# Designing a minibinder for bacterial ribonuclease 3

The target is bacterial ribonuclease 3.

Target sequence: MMTLKFSNPQLLDEALTHKSFFYENRSSCLAHNERLEFLGDAVLDLCLTDCLMKRFPQKSEGQLSKIRAGLVNESQLSQLAKQLNLQEHLKLGKGEQQSGGREKSRLLASTFEAVVGAYYLDAGFEKTFLWVEELFAPFLKENLEGDELLSDYKTQLQEKVQRRFKQTPYYRVLGSEGPDHQKKFHVGVFLDNRQIAEGQGRSKKMAEQKAAQKALEKFDGSV

Starting binder sequence: MSEDEITVRFEVDGEEREVTFPYDPDVGLIVLMVPSKDGKRLRMVLVEFDKDNRKISRIRVSKQ

A model of the two together, with the target as the first chain:
């Protein structure tokens, strides 16, 4: 169970206030979350960079940058926002709510960043870092298991199969399982409509790399 | 001779839950991120304190 402690509850309220709500309620609403989003974007990047530097002391700047980009993209931040159920606490104007604003990926990702910004202002970097590290731990663990070091398996398989069989492998999602915050994807790799291997991972991309790795193991030493 | 503590009681997915915190006069809001009954999501529980931070003024639980 994670716990956030705010000295100033109004910072969280501001983080949860979309500009559409602010503009419809200017007499009673003092701020919207865009300044907190701006701050939170920078704070989140710093927290993750700090964490990555500590966890992967042998990785290059380029490798760390790629990992960080995968952790902070809109899809990932929206997924975290949904895991925290932020969509139910978000204040939206009537028009935005009627257009499905509570489910918009960009809006949810922005709200998550705003909450990070609010917590940073209220509690400082150290507490914010510990919270961010805990939230991202499942995704960092996946990288520790070497999925990043294995990122070239799809390319290697494509090159090997193209040269040997003049074919191109393709990937299909076979299914997914588990709770939303621990979802596991199953992906098959195919040649000429035949499944040659299967892999799994916390993302479709990682499952594809695992499938490619298993396919390469079947071809290892083959001429 | 226990230290000052505050106990929060709330309901998540029909189950009553209880959490105890050390008293902290500087805290106006505690946000608990509690697993749902099926473990699929976290539920946000907002515990607001009155102006002297000694009594809970409101508890809000996110809905699924």

All structures and outcomes here are computed, not measured, and real binding may differ.

## 1. Binder position 40

The first swap puts glutamine in place of Lys40, a loop residue with no lasting hold on the target. If it is introduced, binding is predicted to stay about the same. Gln40 finds no regular partner either, which probably explains why the charge matters little. The starting design remains the incumbent.

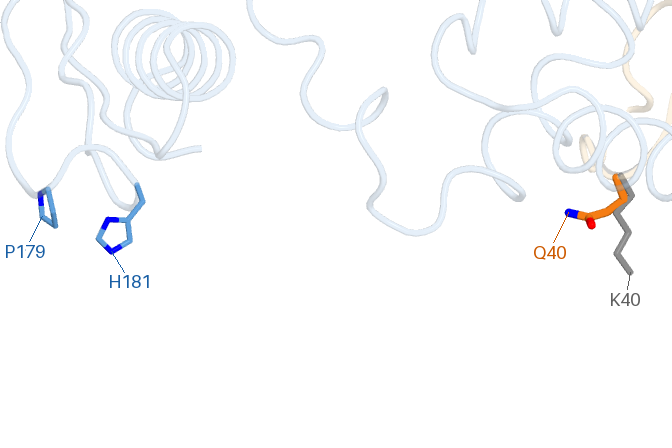
Glutamine in place of Lys40 near target Pro179 and His181, with the old side chain gray, the new one orange and target residues blue. These views use one predicted model apiece and draw its polar contacts as dashes; the text follows the consensus of the predictions, so the two can differ.

## 2. Binder position 64

This step tries threonine in place of Gln64, the binder's last residue, which only grazes target Glu88. With threonine there, predicted binding stays level. Thr64 forms a hydrogen bond to target Asn85, but a bond at a presumably mobile chain end may be worth little. The swap is not kept.

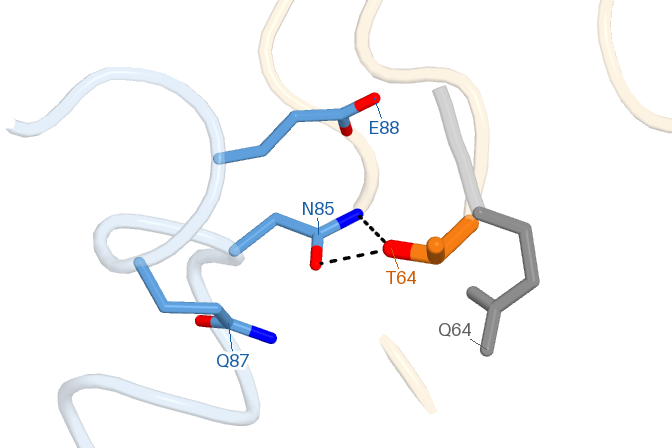
Threonine in place of Gln64, with target Asn85, Gln87 and Glu88.

## 3. Binder position 27

The binder is altered by threonine in place of Val27, a loop residue resting against target Lys5. Its predicted grip is thereby loosened. The variant cannot be placed reliably on the target, so its contacts are unknown. Threonine exchanges one of valine's methyl groups for a hydroxyl, perhaps giving up nonpolar contact without reaching far enough to pair with the lysine's charge. Val27 stays.

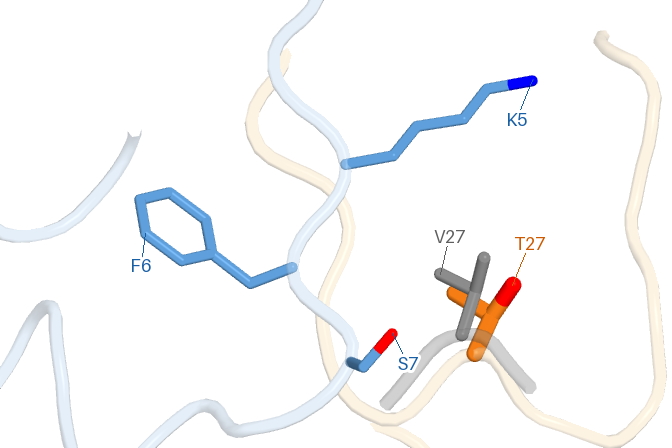
Threonine in place of Val27, laid onto the earlier design's pose beside target Lys5, Phe6 and Ser7.

## 4. Binder position 28

Next comes tyrosine in place of Gly28, in the binder's third strand, where the glycine backbone hydrogen-bonds to that of target Phe6. If tyrosine is introduced, binding is expected to improve greatly.

Tyr28 keeps the backbone bond and lies against target Pro9, while binder Met44 gains contact with target Leu84. The likely benefit is that a side chain now covers the proline's nonpolar ring. Replacing flexible glycine may also steady the strand. This variant becomes the incumbent.

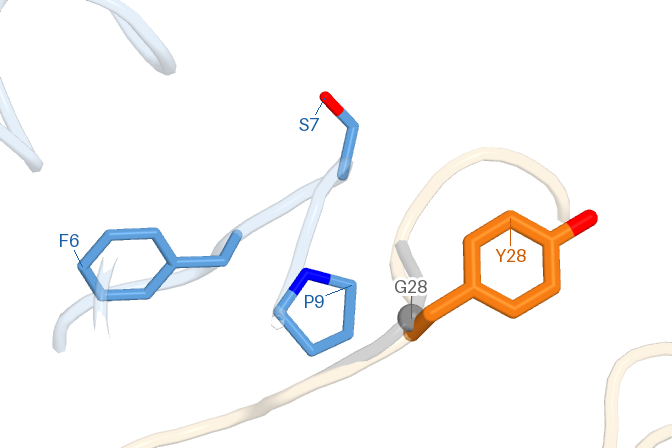
Tyrosine in place of Gly28, with target Phe6, Ser7 and Pro9.

## 5. Binder position 29

The swap is valine in place of Leu29, which pairs its backbone with target Phe6 and nestles among the target's Phe6, Pro9 and Leu12. With valine there, predicted binding falls sharply. No dependable binding arrangement emerges. Valine is shorter and branches closer to the backbone, so it probably cannot fill this hydrophobic patch as leucine does. Leu29 is retained.

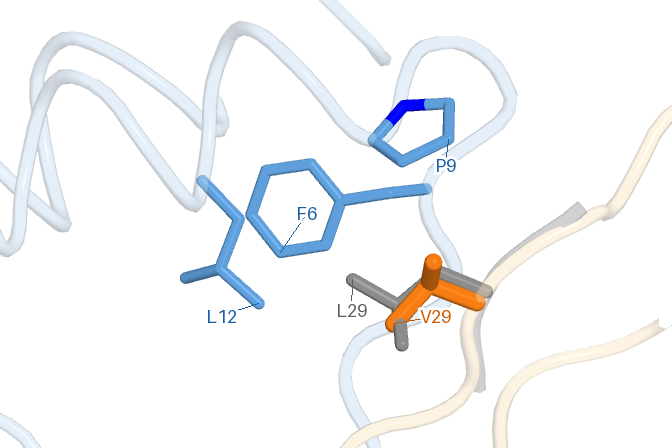
Valine in place of Leu29, with target Phe6, Pro9 and Leu12.

## 6. Binder position 27

The binder is altered by glutamate in place of Val27, which leans on target Lys5. Its modelled grip is thereby kept about as it was.

Glu27 forms a salt bridge with Lys5 and both touches and hydrogen-bonds to target Ser7, but the binder shifts. Binder Phe21 and Ile30 now meet Lys5, and binder Val19 moves from target Met1 to Thr3. Meanwhile Tyr28 loses its backbone bond to target Phe6 and its contact with Pro9. The gains and losses appear to cancel, and the incumbent stands.

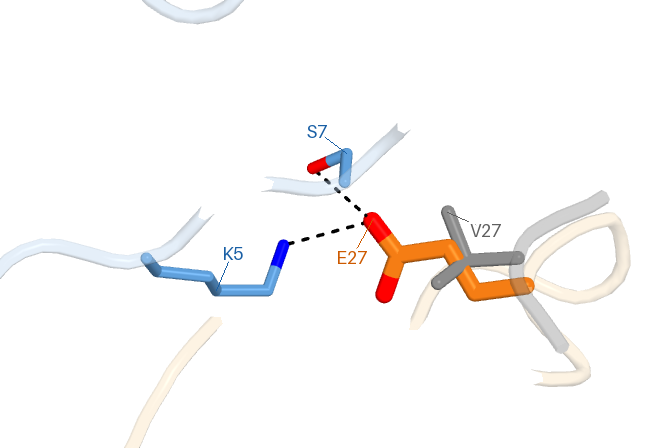
Glutamate in place of Val27 beside target Lys5 and Ser7, with the old binder laid onto the new pose.

## 7. Binder position 35

This step puts threonine in place of Pro35, a third-strand residue that makes no consistent contact with the target. If threonine is introduced, binding is predicted to weaken. Thr35 also lacks a partner, and binder Met44 loses touch with target Leu84. Local contacts do not explain the result, though proline's rigidity may help shape the strand. Pro35 stays.

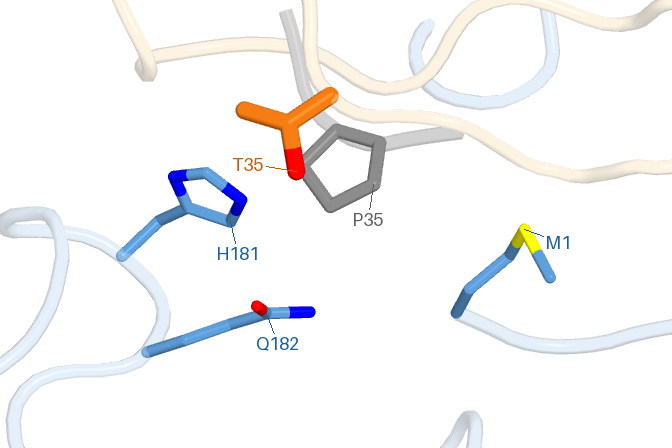
Threonine in place of Pro35, with target Met1, His181 and Gln182.

## 8. Binder positions 21, 26 and 62

Three swaps come together: tyrosine in place of Phe21, tyrosine in place of Asp26 and isoleucine in place of Ser62. Phe21 has no regular target partner, and Asp26 only brushes the target's Phe6 and Ser7. Ser62 hydrogen-bonds to target Asn85 and sits against it and His89.

With all three in place, predicted binding falls steeply. The variant's position on the target is uncertain. Isoleucine cannot offer serine's hydroxyl, which is one possible cost, but no single swap can be blamed. None is carried forward.

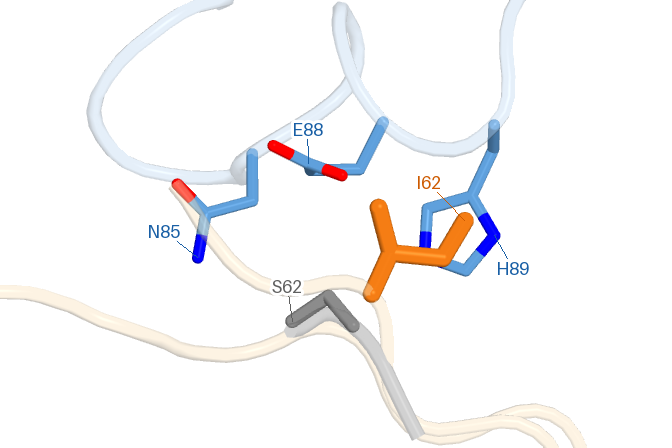
Isoleucine in place of Ser62, laid onto the earlier design's pose near target Asn85, Glu88 and His89.

## 9. Binder position 62

The binder is altered by histidine in place of Ser62, the loop residue that bonds to target Asn85 and touches His89. Its predicted grip is thereby loosened.

His62 rests against the target's Glu88 and His89 but gives up Asn85. Further away, binder Leu32 loses target Met1, and binder Met44 loses target Leu84. The site seems to suit a small hydrogen-bonding side chain, with a larger ring disturbing the wider fit. The incumbent keeps Ser62.

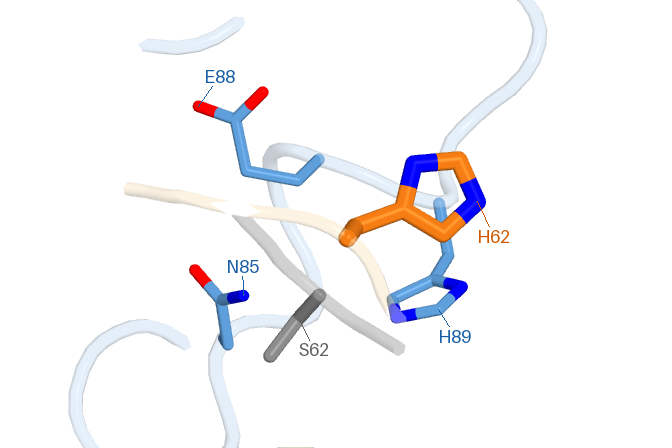
Histidine in place of Ser62, with target Asn85, Glu88 and His89.

## 10. Binder position 32

The swap is tryptophan in place of Leu32, a third-strand residue lying against target Met1 and Thr3. If tryptophan is introduced, binding is expected to weaken greatly. The prediction settles on no trustworthy complex. The bulky ring system may not fit beside the target's first strand, or may disturb the binder's own fold. Leu32 remains.

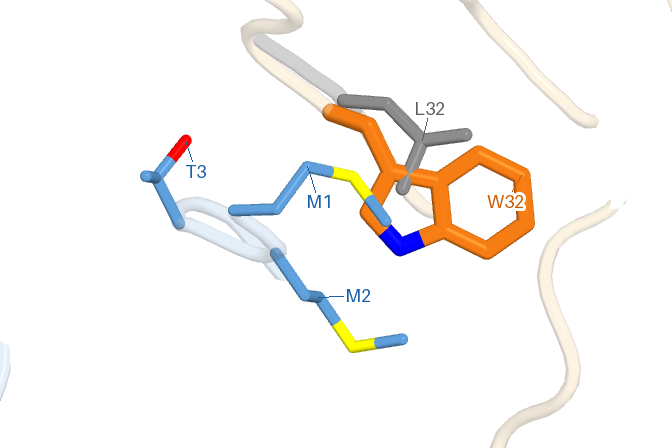
Tryptophan in place of Leu32, with target Met1, Met2 and Thr3.

## 11. Binder position 26

This step tries lysine in place of Asp26, a loop residue in only faint contact with target Phe6 and Ser7. With lysine there, predicted binding rises.

Lys26 hydrogen-bonds to Ser7 through its backbone, and binder Phe21 gains contact with target Thr3. No salt bridge appears, so the benefit may come from how the loop sits and not from direct charge pairing. The Lys26 variant is the new incumbent.

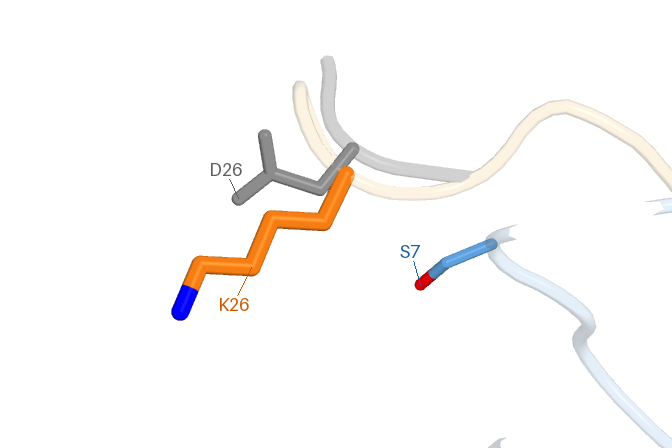
Lysine in place of Asp26, with target Ser7.

## 12. Binder positions 28, 33 and 63

The binder is altered by alanine in place of Tyr28, glutamine in place of Met33 and arginine in place of Lys63. Tyr28 bonds to the backbone of target Phe6 and covers Pro9, while Lys63 just reaches target Glu88. Met33 pairs with the backbone of target Met2 and sits among the target's Met2, Leu4, Leu84 and Trp131. The predicted grip is greatly loosened by these swaps.

Ala28 and Arg63 keep their predecessors' partners. Gln33 retains the backbone pairing and the Leu84 contact, and adds a hydrogen bond to Leu84's backbone, but no longer fits against Met2, Leu4 or Trp131. Binder Leu42 also loses its backbone bond to target Gln83 and its contact with Leu84. A polar amide in a hydrophobic pocket is a plausible cause, though its effect is not isolated. All three swaps are dropped.

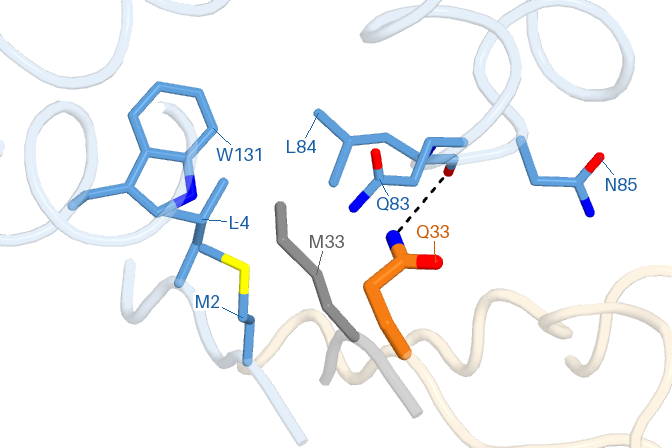
Glutamine in place of Met33, with target Met2, Leu4, Gln83, Leu84, Asn85 and Trp131.

## 13. Binder positions 42, 44 and 46

The fourth strand receives tyrosine in place of Leu42, leucine in place of Met44 and phenylalanine in place of Leu46. Leu42 bonds to the backbone of target Gln83 and touches Leu84. Met44 contacts the target's Leu84, Leu86 and His89, and Leu46 also meets His89. If these swaps are introduced, binding is predicted to improve.

Tyr42 keeps both of its predecessor's interactions and extends to target Met2. Leu44 touches only Leu84, and Phe46 stays against His89. Elsewhere, binder Pro35 reaches target Met1, and the backbones of binder Lys63 and Gln64 bond to target Glu88, although Ser62 no longer presses against Asn85. The larger rings may fill out the interface, but the credit belongs to the set. All three enter the incumbent.

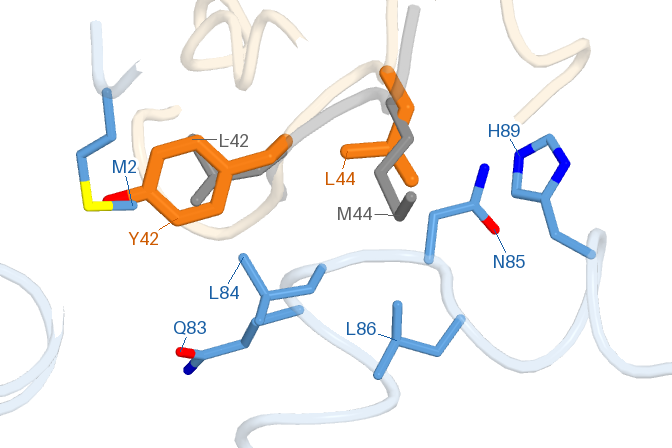
Tyrosine in place of Leu42 and leucine in place of Met44, with target Met2, Gln83, Leu84, Asn85, Leu86 and His89.

## 14. Binder position 28

The swap is phenylalanine in place of Tyr28, which bonds to the backbone of target Phe6 and lies on Pro9. With phenylalanine there, modelled binding stays level. Phe28 preserves both interactions, suggesting that tyrosine's hydroxyl contributes little. The incumbent keeps Tyr28.

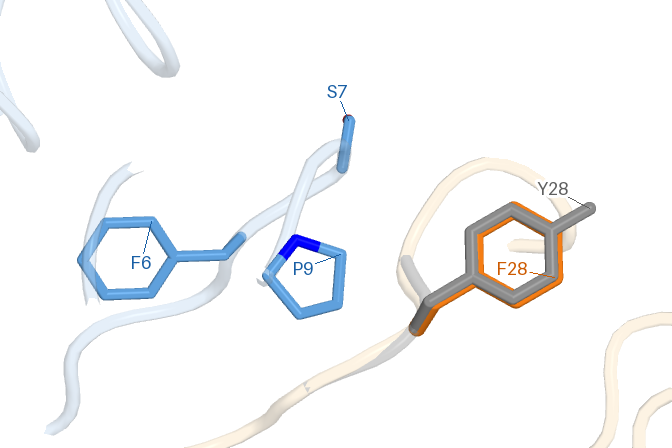
Phenylalanine in place of Tyr28, with target Phe6, Ser7 and Pro9.

## 15. Binder position 28

The binder is altered by methionine in place of Tyr28, again the partner of target Phe6 and Pro9. Its predicted grip is thereby left much as it was. Met28 maintains both interactions and also touches target Ser7. An aromatic ring therefore seems unnecessary if another sizeable nonpolar side chain covers the proline. Tyr28 stays.

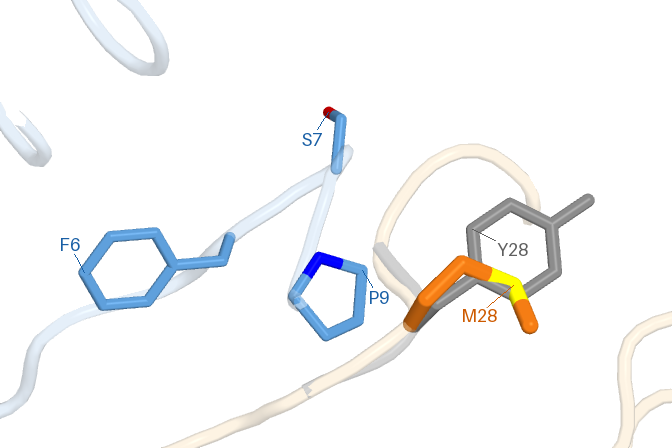
Methionine in place of Tyr28, with target Phe6, Ser7 and Pro9.

## 16. Binder positions 26, 32 and 42

This step combines glutamine in place of Lys26, phenylalanine in place of Leu32 and isoleucine in place of Tyr42. The backbone of Lys26 bonds to target Ser7, and Leu32 touches target Met1 and Thr3. Tyr42 spans target Met2 and Leu84 while pairing with the backbone of Gln83. If the three are introduced, binding is expected to weaken greatly.

Gln26 and Phe32 keep the old contacts. Ile42 holds the backbone bond and touches Gln83 and Leu84, but falls short of Met2. Binder Val31 loses target Phe6, and binder Pro35 loses target Met1. The shorter side chain at 42 or the extra bulk at 32 could unsettle the fit, but their effects cannot be separated. The incumbent is unchanged.

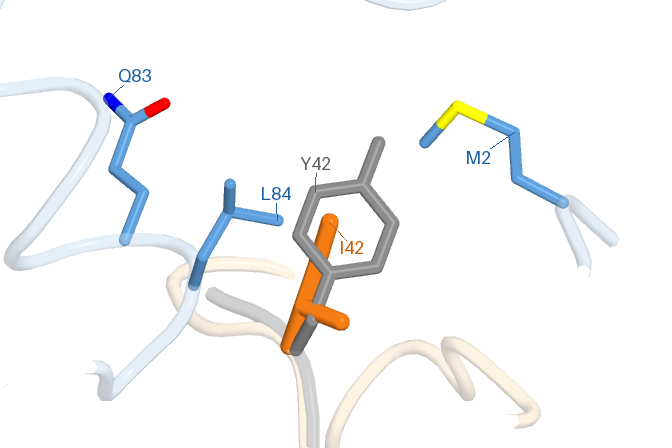
Isoleucine in place of Tyr42, with target Met2, Gln83 and Leu84.

## 17. Binder position 57

The swap is leucine in place of Ser57, a fifth-strand residue with no persistent target contact. With leucine there, predicted binding rises. Leu57 does not engage the target either, so contacts do not explain the gain, though it might stabilize the binder's own sheet. This variant becomes the incumbent.

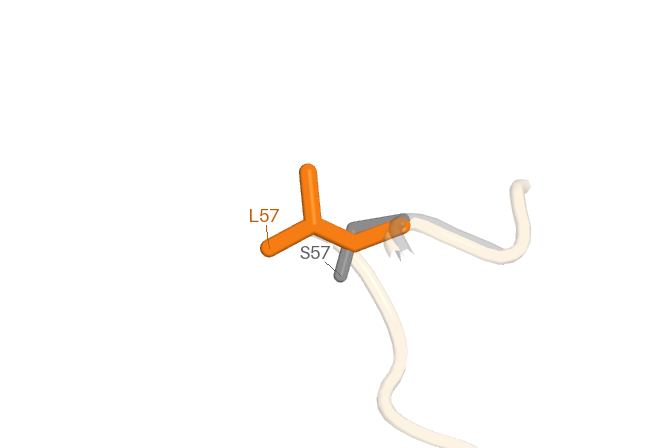
Leucine in place of Ser57, with no target residue close enough to be drawn.

## The final design

The best design overall is the incumbent after step 17, carrying Lys26, Tyr28, Tyr42, Leu44, Phe46 and Leu57. It is predicted to bind far better than the start, and its interface is modelled with confidence.

Final binder sequence: MSEDEITVRFEVDGEEREVTFPYDPKVYLIVLMVPSKDGKRYRLVFVEFDKDNRKILRIRVSKQ

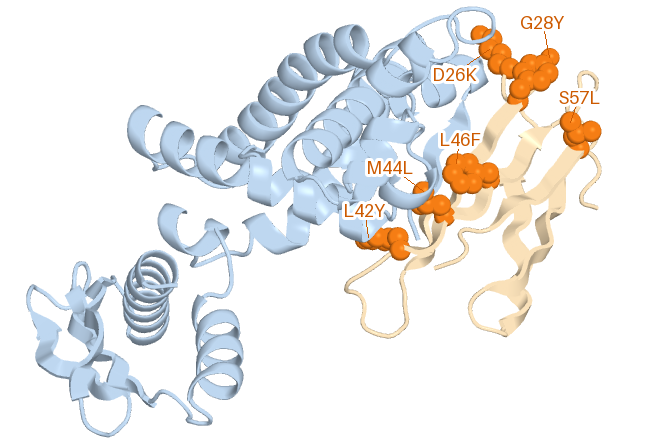
The whole final complex, with the target pale blue, the binder pale orange and side chains that differ from the start as orange spheres.

## What this target wants from a binder

The predictions favor a binder strand that pairs with the target's first strand, joining the backbones of binder residues 28, 29, 31 and 33 to target Phe6, Leu4 and Met2. Position 28 does well with tyrosine, phenylalanine or methionine over target Pro9. Leucine suits position 29, among target Phe6, Pro9 and Leu12, and position 32, beside target Met1 and Thr3. Met33 occupies the hydrophobic pocket formed by target Met2, Leu4, Leu84 and Trp131.

On the neighboring strand, the predictions favor Tyr42, Leu44 and Phe46 as a set, covering the target's Met2, Leu84, His89 and Leu12. A small polar residue suits position 62, where serine bonds to target Asn85 and His89. Lys26 and Leu57 also help predicted binding, although neither side chain has a clear target partner.

The predictions argue against glycine at 28, valine at 29, tryptophan at 32, histidine at 62 and threonine at 27 or 35. A polar residue at 33 is suspect, but was tried only in combination. New polar contacts are not enough in themselves, since those from binder positions 27 and 64 leave predicted binding about the same.